# Reshaping an antibody against shikimate kinase 1

The target was shikimate kinase 1 from Foxunavirus, and the sequence used may represent one domain of it.

Target sequence: MSRVSLVVYGPQGCGKSINADKIRAAFGLDNIVDDWHGKTAIPFNGTLVLTCDRVAFNSVHGILRMEFNEAMRQADLA

The binder was an antibody Fv, made of heavy and light variable domains.

Starting sequences: VH: QVQLQESGPGLVKPSETLSLTCTVSGFSKYLYLWHWVRQAPGKGLEWLGVIHIDGDAFYNTPFTSRLTISVDTSKNQFSLKLSSVTAADTAVYYCARSERTEMDHWGQGTLVTVSS VL: EIVLTQSPDFQSVTPKEKVTITCRASQSVSNYLHWYQQKPDQSPKLLIKHATTLESGIPSRFSGSGSGTDFTLTINSLEAEDAATYYCQQTNTLPLTFGQGTKLEIK

Co-folded model of the target and the binder:
């Protein structure tokens, strides 16, 4: 059963895409949206959203958001 | 095992700010969300808003101009401030936790009466 | 905003009978629909999560069904302690919303 959606920020080349399935599984999410730039709605539940757009990331409210390094740290604890 | 307990003044004058604190036994999982819900006497449940331990909050539409929810992780507390109250804000106020969106733990509730 | 409409608002019921309460959503909430029981002067208590999953410690006479827009809470053999108000809640879409409640009384 999926959890509230999560938006992860990291600069290009930080490893977001390579680690996406690990993060998704650790947070109990069902889907991945990669390379998000703030132009599409994020489902409230079940979606891991990856972005390198700091402005889009900072505009997210009501769902989970975190920096890539924190997402990896939390995923390693899971 | 998680416990939530509301505290704050039970009587607030009109036009003043209602301020409540929920003390929790711990913010143990990063993914938990923390809610305020109220219930006017004889009425149904009304969701007010939610906060995450990173400080990000979302408020129900009627309250966006008057409501602030905040968190203090060092004290194991999250709080509600509702400004410019009227008699319509008289209610039992509950804090609650959610894990996979359902509210699986609730505080006991505290009645706040708005009266001159 | 998603409106949840419960039916009935009130029902007087006899012990050992089967009770059915419905919740209709104004748009699909998938399975993000939960049921709570609230007895007088008590906090709400989670009964059913994600439409059909019984919360730990809840008697098996309670069950939930449905998905999308039409949901049902069933009490298969009513006991006196089940007199309470029952609420559905959706968590598919912000803002989160509750149904108006269904009050059950014992005849």
């Amino acid at each position: 059963m999926s959890r509230v959606s999560l938006v992860v920020y990291g600069p290009q080349g930080c490893g977001k895409s390579i680690n996406a399935d690990k993060i998704r599984a650790a947070f109990g999410l069902d889907n991945i949206v990669d390379d998000w730039h703030g132009k599409t709605a994020i489902p409230f539940n079940g979606t891991l959203v990856l972005t390198c757009d700091r402005v889009a990331f900072n505009s997210v409210h009501g769902i989970l958001r975190m920096e890539f390094n924190e997402a990896m740290r939390q995923a390693d604890l899971a | 095992q998680v416990q939530l307990q509301e505290s704050g003044p039970g009587l607030v004058k009109p036009s003043e700010t209602l301020s409540l604190t929920c003390t929790v036994s711990g913010f143990s999982k990063y993914l938990y969300l923390w809610h305020w819900v109220r219930q006017a006497p004889g009425k149904g449940l009304e969701w007010l808003g939610v906060i995450h331990i990173d400080g990000d909050a979302f408020y129900n539409t009627p309250f966006t101009s008057r409501l602030t929810i905040s968190v203090d992780t060092s004290k194991n507390q999250f709080s509600l401030k509702l400004s410019s109250v009227t008699a319509a804000d008289t209610a039992v106020y509950y804090c609650a936790r959610s894990e996979r969106t359902e509210m699986d733990h609730w505080g006991q509730g505290t009645l706040v009466t708005v009266s001159s | 905003e998603i409106v949840l409409t419960q039916s009935p608002d009130f029902q007087s019921v006899t012990p050992k009978e089967k009770v059915t309460i419905t919740c209709r959503a104004s748009q699909s909430v998938s399975n993000y629909l939960h049921w709570y029981q609230q007895k007088p002067d008590q906090s709400p208590k989670l009964l059913i999560k994600h439409a059909t999953t019984l919360e730990s410690g809840i008697p098996s006479r309670f069950s939930g069904s449905g998905s999308g827009t039409d949901f049902t809470l069933t009490i298969n053999s009513l006991e006196a302690e089940d007199a309470a108000t029952y609420y559905c809640q959706q968590t598919n879409t912000l803002p989160l919303t509750f149904g108006q409640g269904t009050k059950l009384e014992i005849k």

Binder residues carry the prefix H: (heavy) or L: (light), and target residues have none. Numbering is sequential along each chain and follows no antibody scheme.

The site consisted mostly of loops, including M1 to V4, L29, F44, N45 and H61 to L64. A strand contributed R65 and M66, and helices supplied F27, E70 and Q74. All structures and binding outcomes here were computed, not measured.

## H:H52Y

Tyrosine replaced a histidine in CDR-H2, the second heavy-chain binding loop. The starting antibody could not be placed reliably on the target, so the histidine's contacts were unknown. With this replacement, binding was predicted to be far better.

H:Y52 lay against G62, I63 and L64 and hydrogen-bonded to the G62 backbone. Its larger, more hydrophobic ring probably suited this loop. The replacement was carried forward.

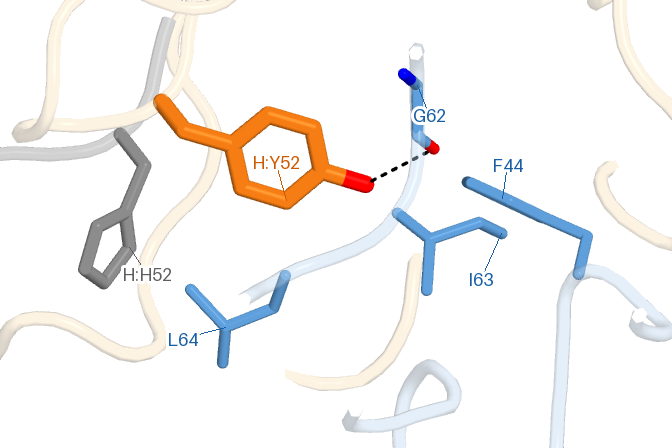
H:H52Y beside target F44, G62, I63 and L64, with the old side chain gray, the new one orange and target residues blue. Each close-up shows one of several predicted models, with close polar atoms joined by dashes; the text follows the consensus of the predictions, so the two can differ.

## H:L33F

In CDR-H1, a leucine touching V4 became phenylalanine. Relative to the best design so far, this was predicted to be highly detrimental to binding.

No dependable binding arrangement emerged, perhaps because the space beside V4 could not hold a rigid aromatic ring. Leucine stayed.

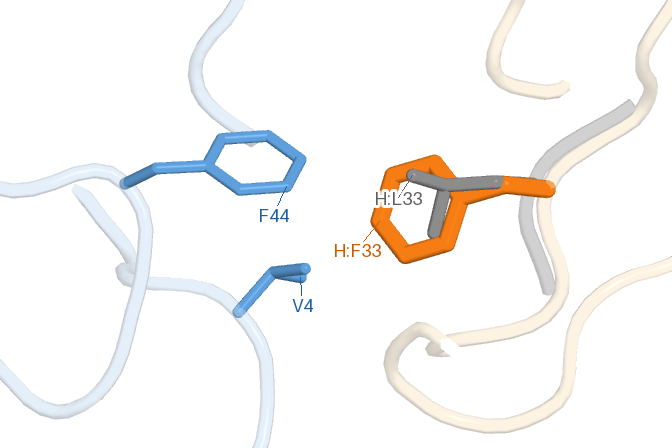
H:L33F overlaid on the earlier pose, with target V4 and F44.

## H:D54G

A CDR-H2 aspartate that only grazed R65 became glycine. Predicted affinity for the target worsened.

Glycine made no lasting contact, and H:Y30 lost its packing against L64 and M66. Added backbone flexibility may have unsettled the neighboring loop, so even a marginal contact residue can matter. Aspartate was retained.

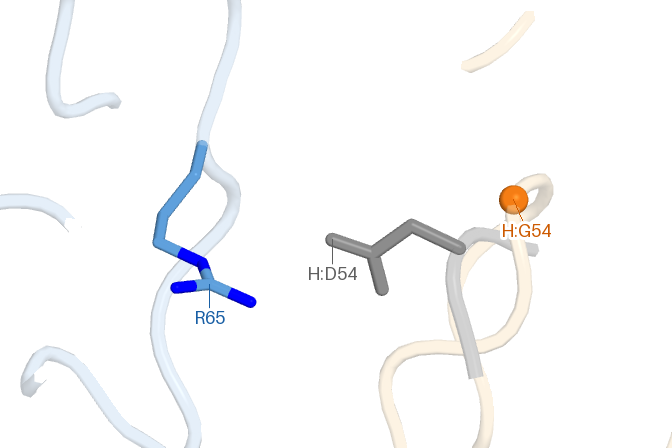
H:D54G with target R65.

## H:D56V

Valine replaced another CDR-H2 aspartate, which hydrogen-bonded to H61 and the G62 backbone. Modeling suggested that this greatly loosened binding compared with the best design so far.

The antibody could no longer be placed with confidence. Valine's branched side chain cannot form hydrogen bonds and probably fitted this polar spot badly. It was dropped.

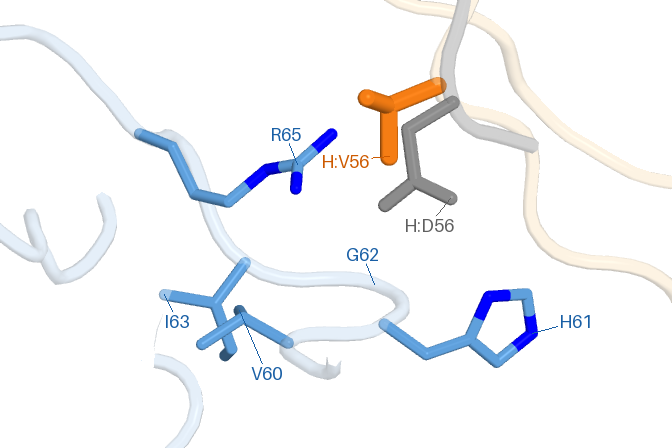
H:D56V overlaid on the earlier pose, with target V60 to I63 and R65.

## H:L31Q/H:R100T

This design paired glutamine in CDR-H1 with threonine in CDR-H3. H:L31 had touched R3 and F27. H:R100 had hydrogen-bonded to the M1 backbone and rested against R3, bringing like charges together. In the model, the pair made the binder stickier toward the target.

H:Q31 kept leucine's contacts, reached L64 and hydrogen-bonded to the F27 backbone, while the uncharged H:T100 still touched R3. Elsewhere, L:T53 met M1, H:F58 left G62, and the positive H:K29 came near R3. The new hydrogen bond and the removal of arginine's charge could each have helped, but this design could not separate them. Both replacements were kept.

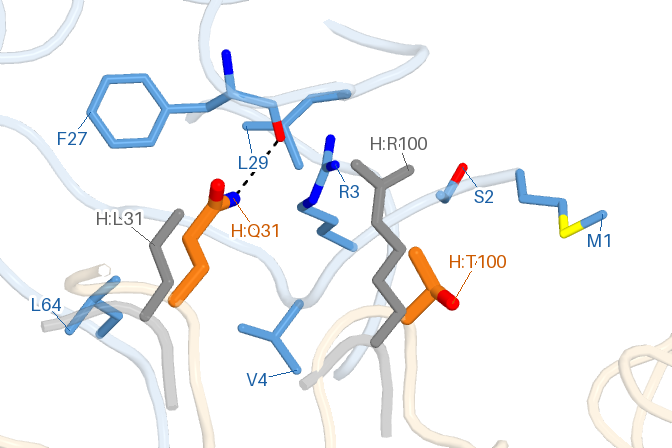
H:L31Q/H:R100T with target M1 to V4, F27, L29 and L64.

## H:Y52P

Proline replaced the tyrosine that covered G62, I63 and L64 and bonded to the G62 backbone. The variant's predicted grip was about as tight as before.

H:P52 still touched G62 and I63. H:D56 gained a backbone-to-backbone hydrogen bond with G62 and a salt bridge with R65. H:Y30 reached F27 as H:Q31 lost it, and H:K29 was no longer close to R3. These shifts may have offset one another, and they suggested that tyrosine's hydrogen bond was dispensable. With no clear gain, tyrosine stayed.

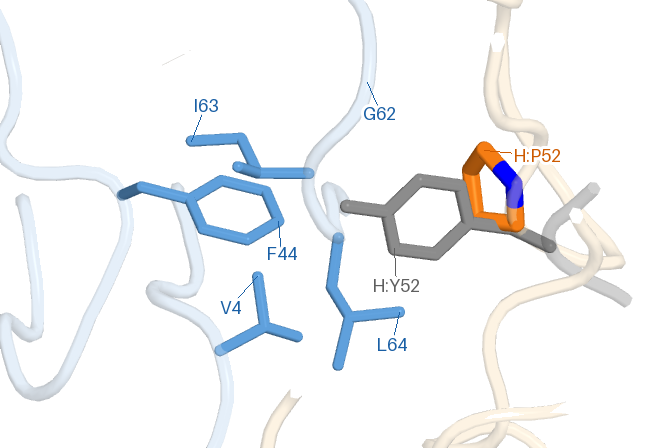
H:Y52P with target V4, F44 and G62 to L64.

## H:E99P

A CDR-H3 glutamate that lay against R3 and formed a salt bridge with it became proline. Binding was expected to be far poorer.

No reliable complex was found. Proline removes the charge and restricts the backbone, and either could have been responsible. Glutamate remained.

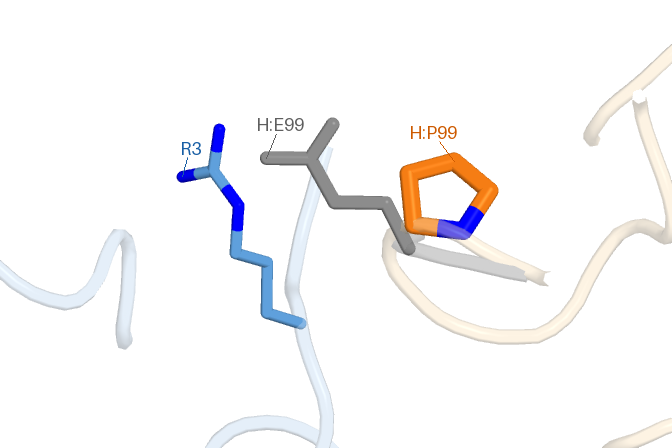
H:E99P overlaid on the earlier pose, with target R3.

## H:T100L

The threonine resting on R3 became leucine. Against the best design so far, the replacement was computed to be very harmful to binding.

The antibody's placement became uncertain. Since both arginine and threonine had been accommodated, leucine's shape or lack of polarity seemed a likelier cause than size alone. Threonine was kept.

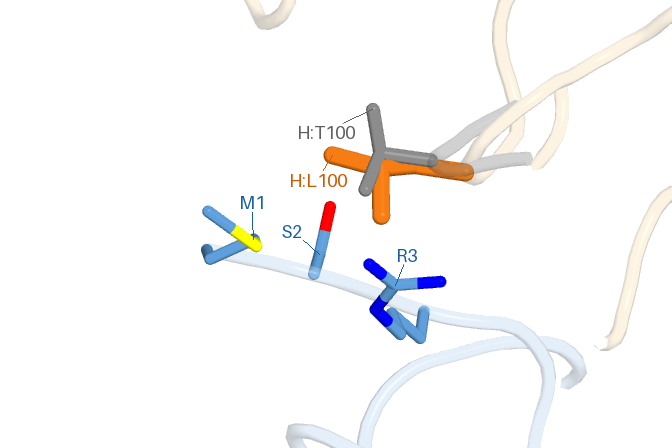
H:T100L with target M1, S2 and R3.

## H:E99Y

Tyrosine replaced the glutamate salt-bridged to R3. Modeled affinity fell sharply.

There was no trustworthy complex to inspect. Tyrosine and proline both lack a negative charge, which hinted that an acid mattered here, although the ring's bulk may also have hurt. The design was set aside.

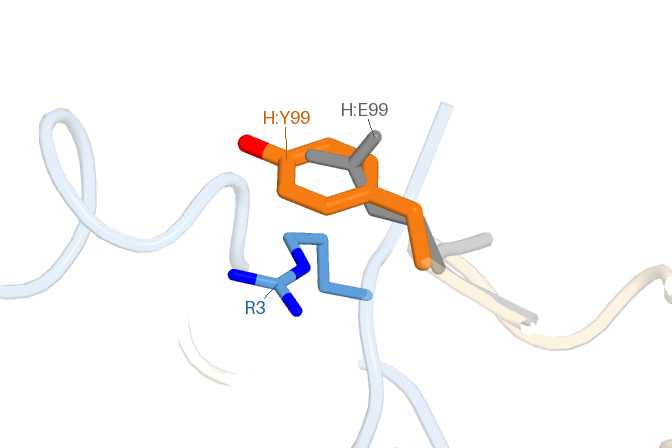
H:E99Y with target R3.

## H:Y52I/L:Y32A

Isoleucine replaced the heavy-chain tyrosine on G62 to L64, and alanine replaced a CDR-L1 tyrosine touching N45. Modeling indicated much looser binding than for the best design so far.

The variant found no convincing position on the target. Lost packing at either patch could explain this, so neither replacement could be blamed alone. Both tyrosines stayed.

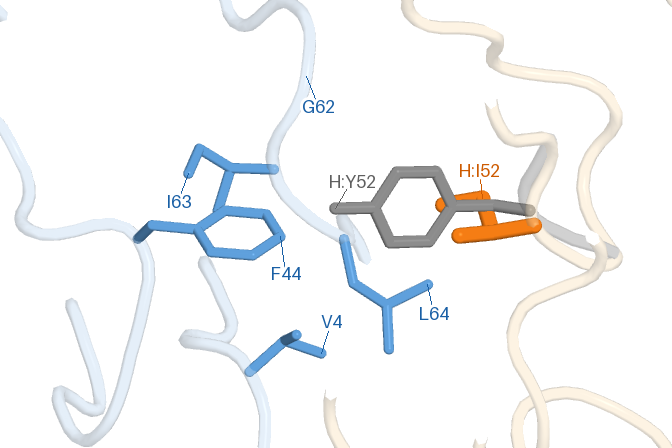
H:Y52I overlaid on the earlier pose, with target V4, F44 and G62 to L64.

## H:Q31L

The glutamine that touched R3, F27 and L64 and bonded to the F27 backbone reverted to leucine. This left the binder less sticky in the prediction.

Leucine touched R3 and F27 but lacked the hydrogen bond and the L64 contact. Because H:T100 was unchanged, this comparison isolated a benefit of glutamine, probably from those interactions. Glutamine was retained.

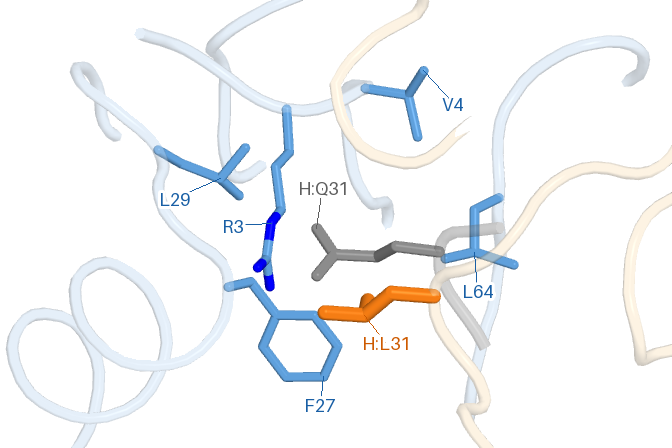
H:Q31L with target R3, V4, F27, L29 and L64.

## H:Y32D

A CDR-H1 tyrosine with no consistent target contact became aspartate. This variant's computed grip was tighter than that of the best design so far.

H:D32 formed a salt bridge with R3. H:Q31 gained packing and a hydrogen bond to the backbone at V4, and H:F58 returned to G62, although H:D56 lost its bonds to H61 and G62. Pairing an acid with R3 plausibly drove the gain. The replacement was carried forward.

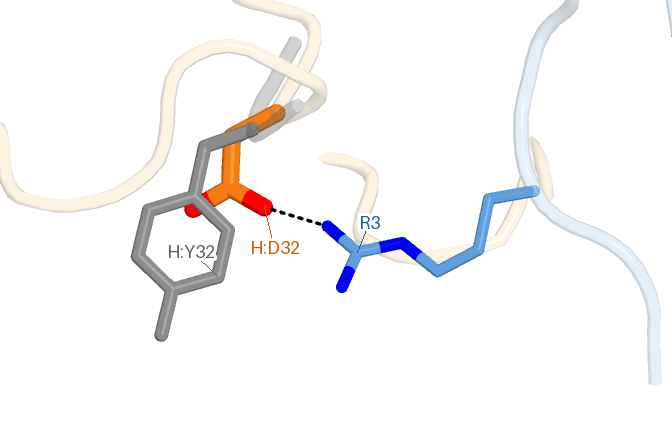
H:Y32D with target R3.

## H:T101S/H:M103I

In CDR-H3, a threonine touching F44 became serine, and a methionine without lasting target contact became isoleucine. With both replacements, binding was predicted to be better.

H:S101 hydrogen-bonded to N45 instead of touching F44, and H:K29 settled against R3. H:I103 also lacked lasting target contact. The serine bond offered one explanation, but isoleucine might have helped shape the loop. Both were kept.

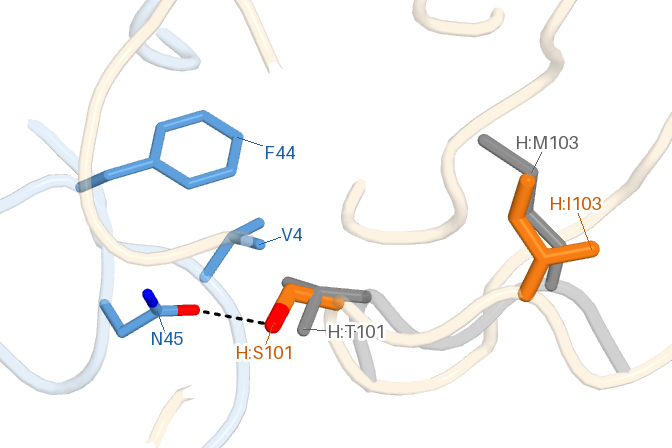
H:T101S/H:M103I with target V4, F44 and N45.

## H:Q31M

Methionine replaced the glutamine that now touched R3, V4, F27 and L64 and bonded to the V4 and F27 backbones. Relative to the best design so far, this was predicted to be strongly detrimental.

Methionine still reached R3, F27 and L64 but lost V4 and the hydrogen bonds. Together with the leucine result, this implied that packing could not substitute for glutamine's amide. Glutamine stayed.

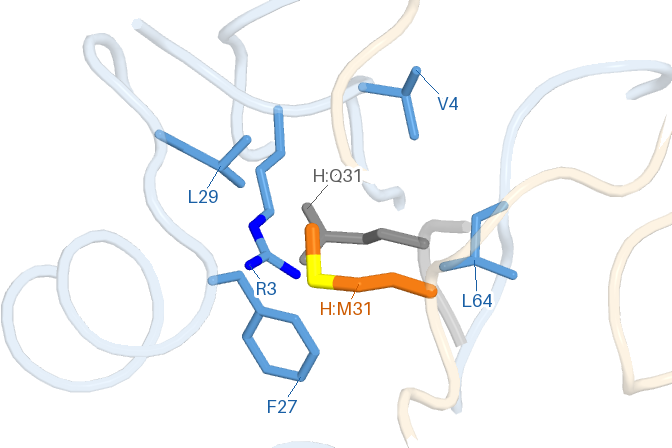
H:Q31M with target R3, V4, F27, L29 and L64.

## H:L33I/H:E99D

The leucine against V4 and F44 became isoleucine. The glutamate, which by now held R3 only through its own backbone, became aspartate. Predicted affinity declined.

H:I33 kept the same partners, and H:D99 kept the backbone hydrogen bond while adding a salt bridge to R3. H:D56 regained its bonds to H61 and G62, while H:K29 lost its packing on R3. These contacts did not explain the decline. Neither replacement was adopted.

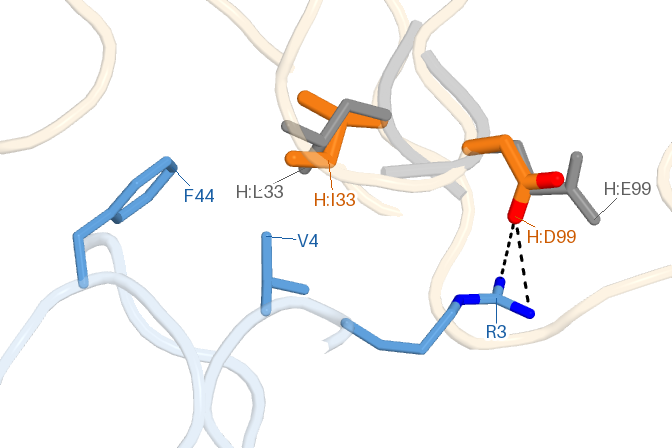
H:L33I/H:E99D with target R3, V4 and F44.

## What the predictions favored

The best design overall carried H:L31Q/H:Y32D/H:H52Y/H:R100T/H:T101S/H:M103I. It had a confidently modeled interface and was predicted to bind far better than the starting antibody.

Final sequences: VH: QVQLQESGPGLVKPSETLSLTCTVSGFSKYQDLWHWVRQAPGKGLEWLGVIYIDGDAFYNTPFTSRLTISVDTSKNQFSLKLSSVTAADTAVYYCARSETSEIDHWGQGTLVTVSS VL: EIVLTQSPDFQSVTPKEKVTITCRASQSVSNYLHWYQQKPDQSPKLLIKHATTLESGIPSRFSGSGSGTDFTLTINSLEAEDAATYYCQQTNTLPLTFGQGTKLEIK

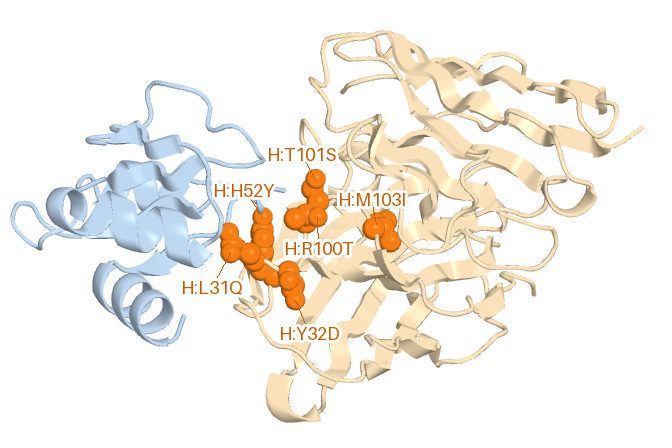
The final complex, with the target pale blue, the binder pale orange and side chains that differ from the start as orange spheres.

Around R3, the predictions favored acidic and polar side chains: aspartate at H:32, glutamate at H:99 and threonine at H:100. They also favored glutamine at H:31, which hydrogen-bonded to the target backbone at V4 and F27.

On G62 to L64, tyrosine at H:52 served well, and proline did about equally. Leucine at H:33 fitted V4 and F44, while serine at H:101 bonded to N45, although it was never tested alone. H:Y30 covered L64, M66 and Q74, and the unchanged light chain added contacts around M1, F44 and N45.

The predictions argued against hydrophobic replacements at H:31, H:56 and H:100, phenylalanine at H:33, glycine at H:54, and proline or tyrosine at H:99. Overall, they favored negative charge near R3, hydrogen bonds to exposed backbone, and closely fitting side chains on the nonpolar patches.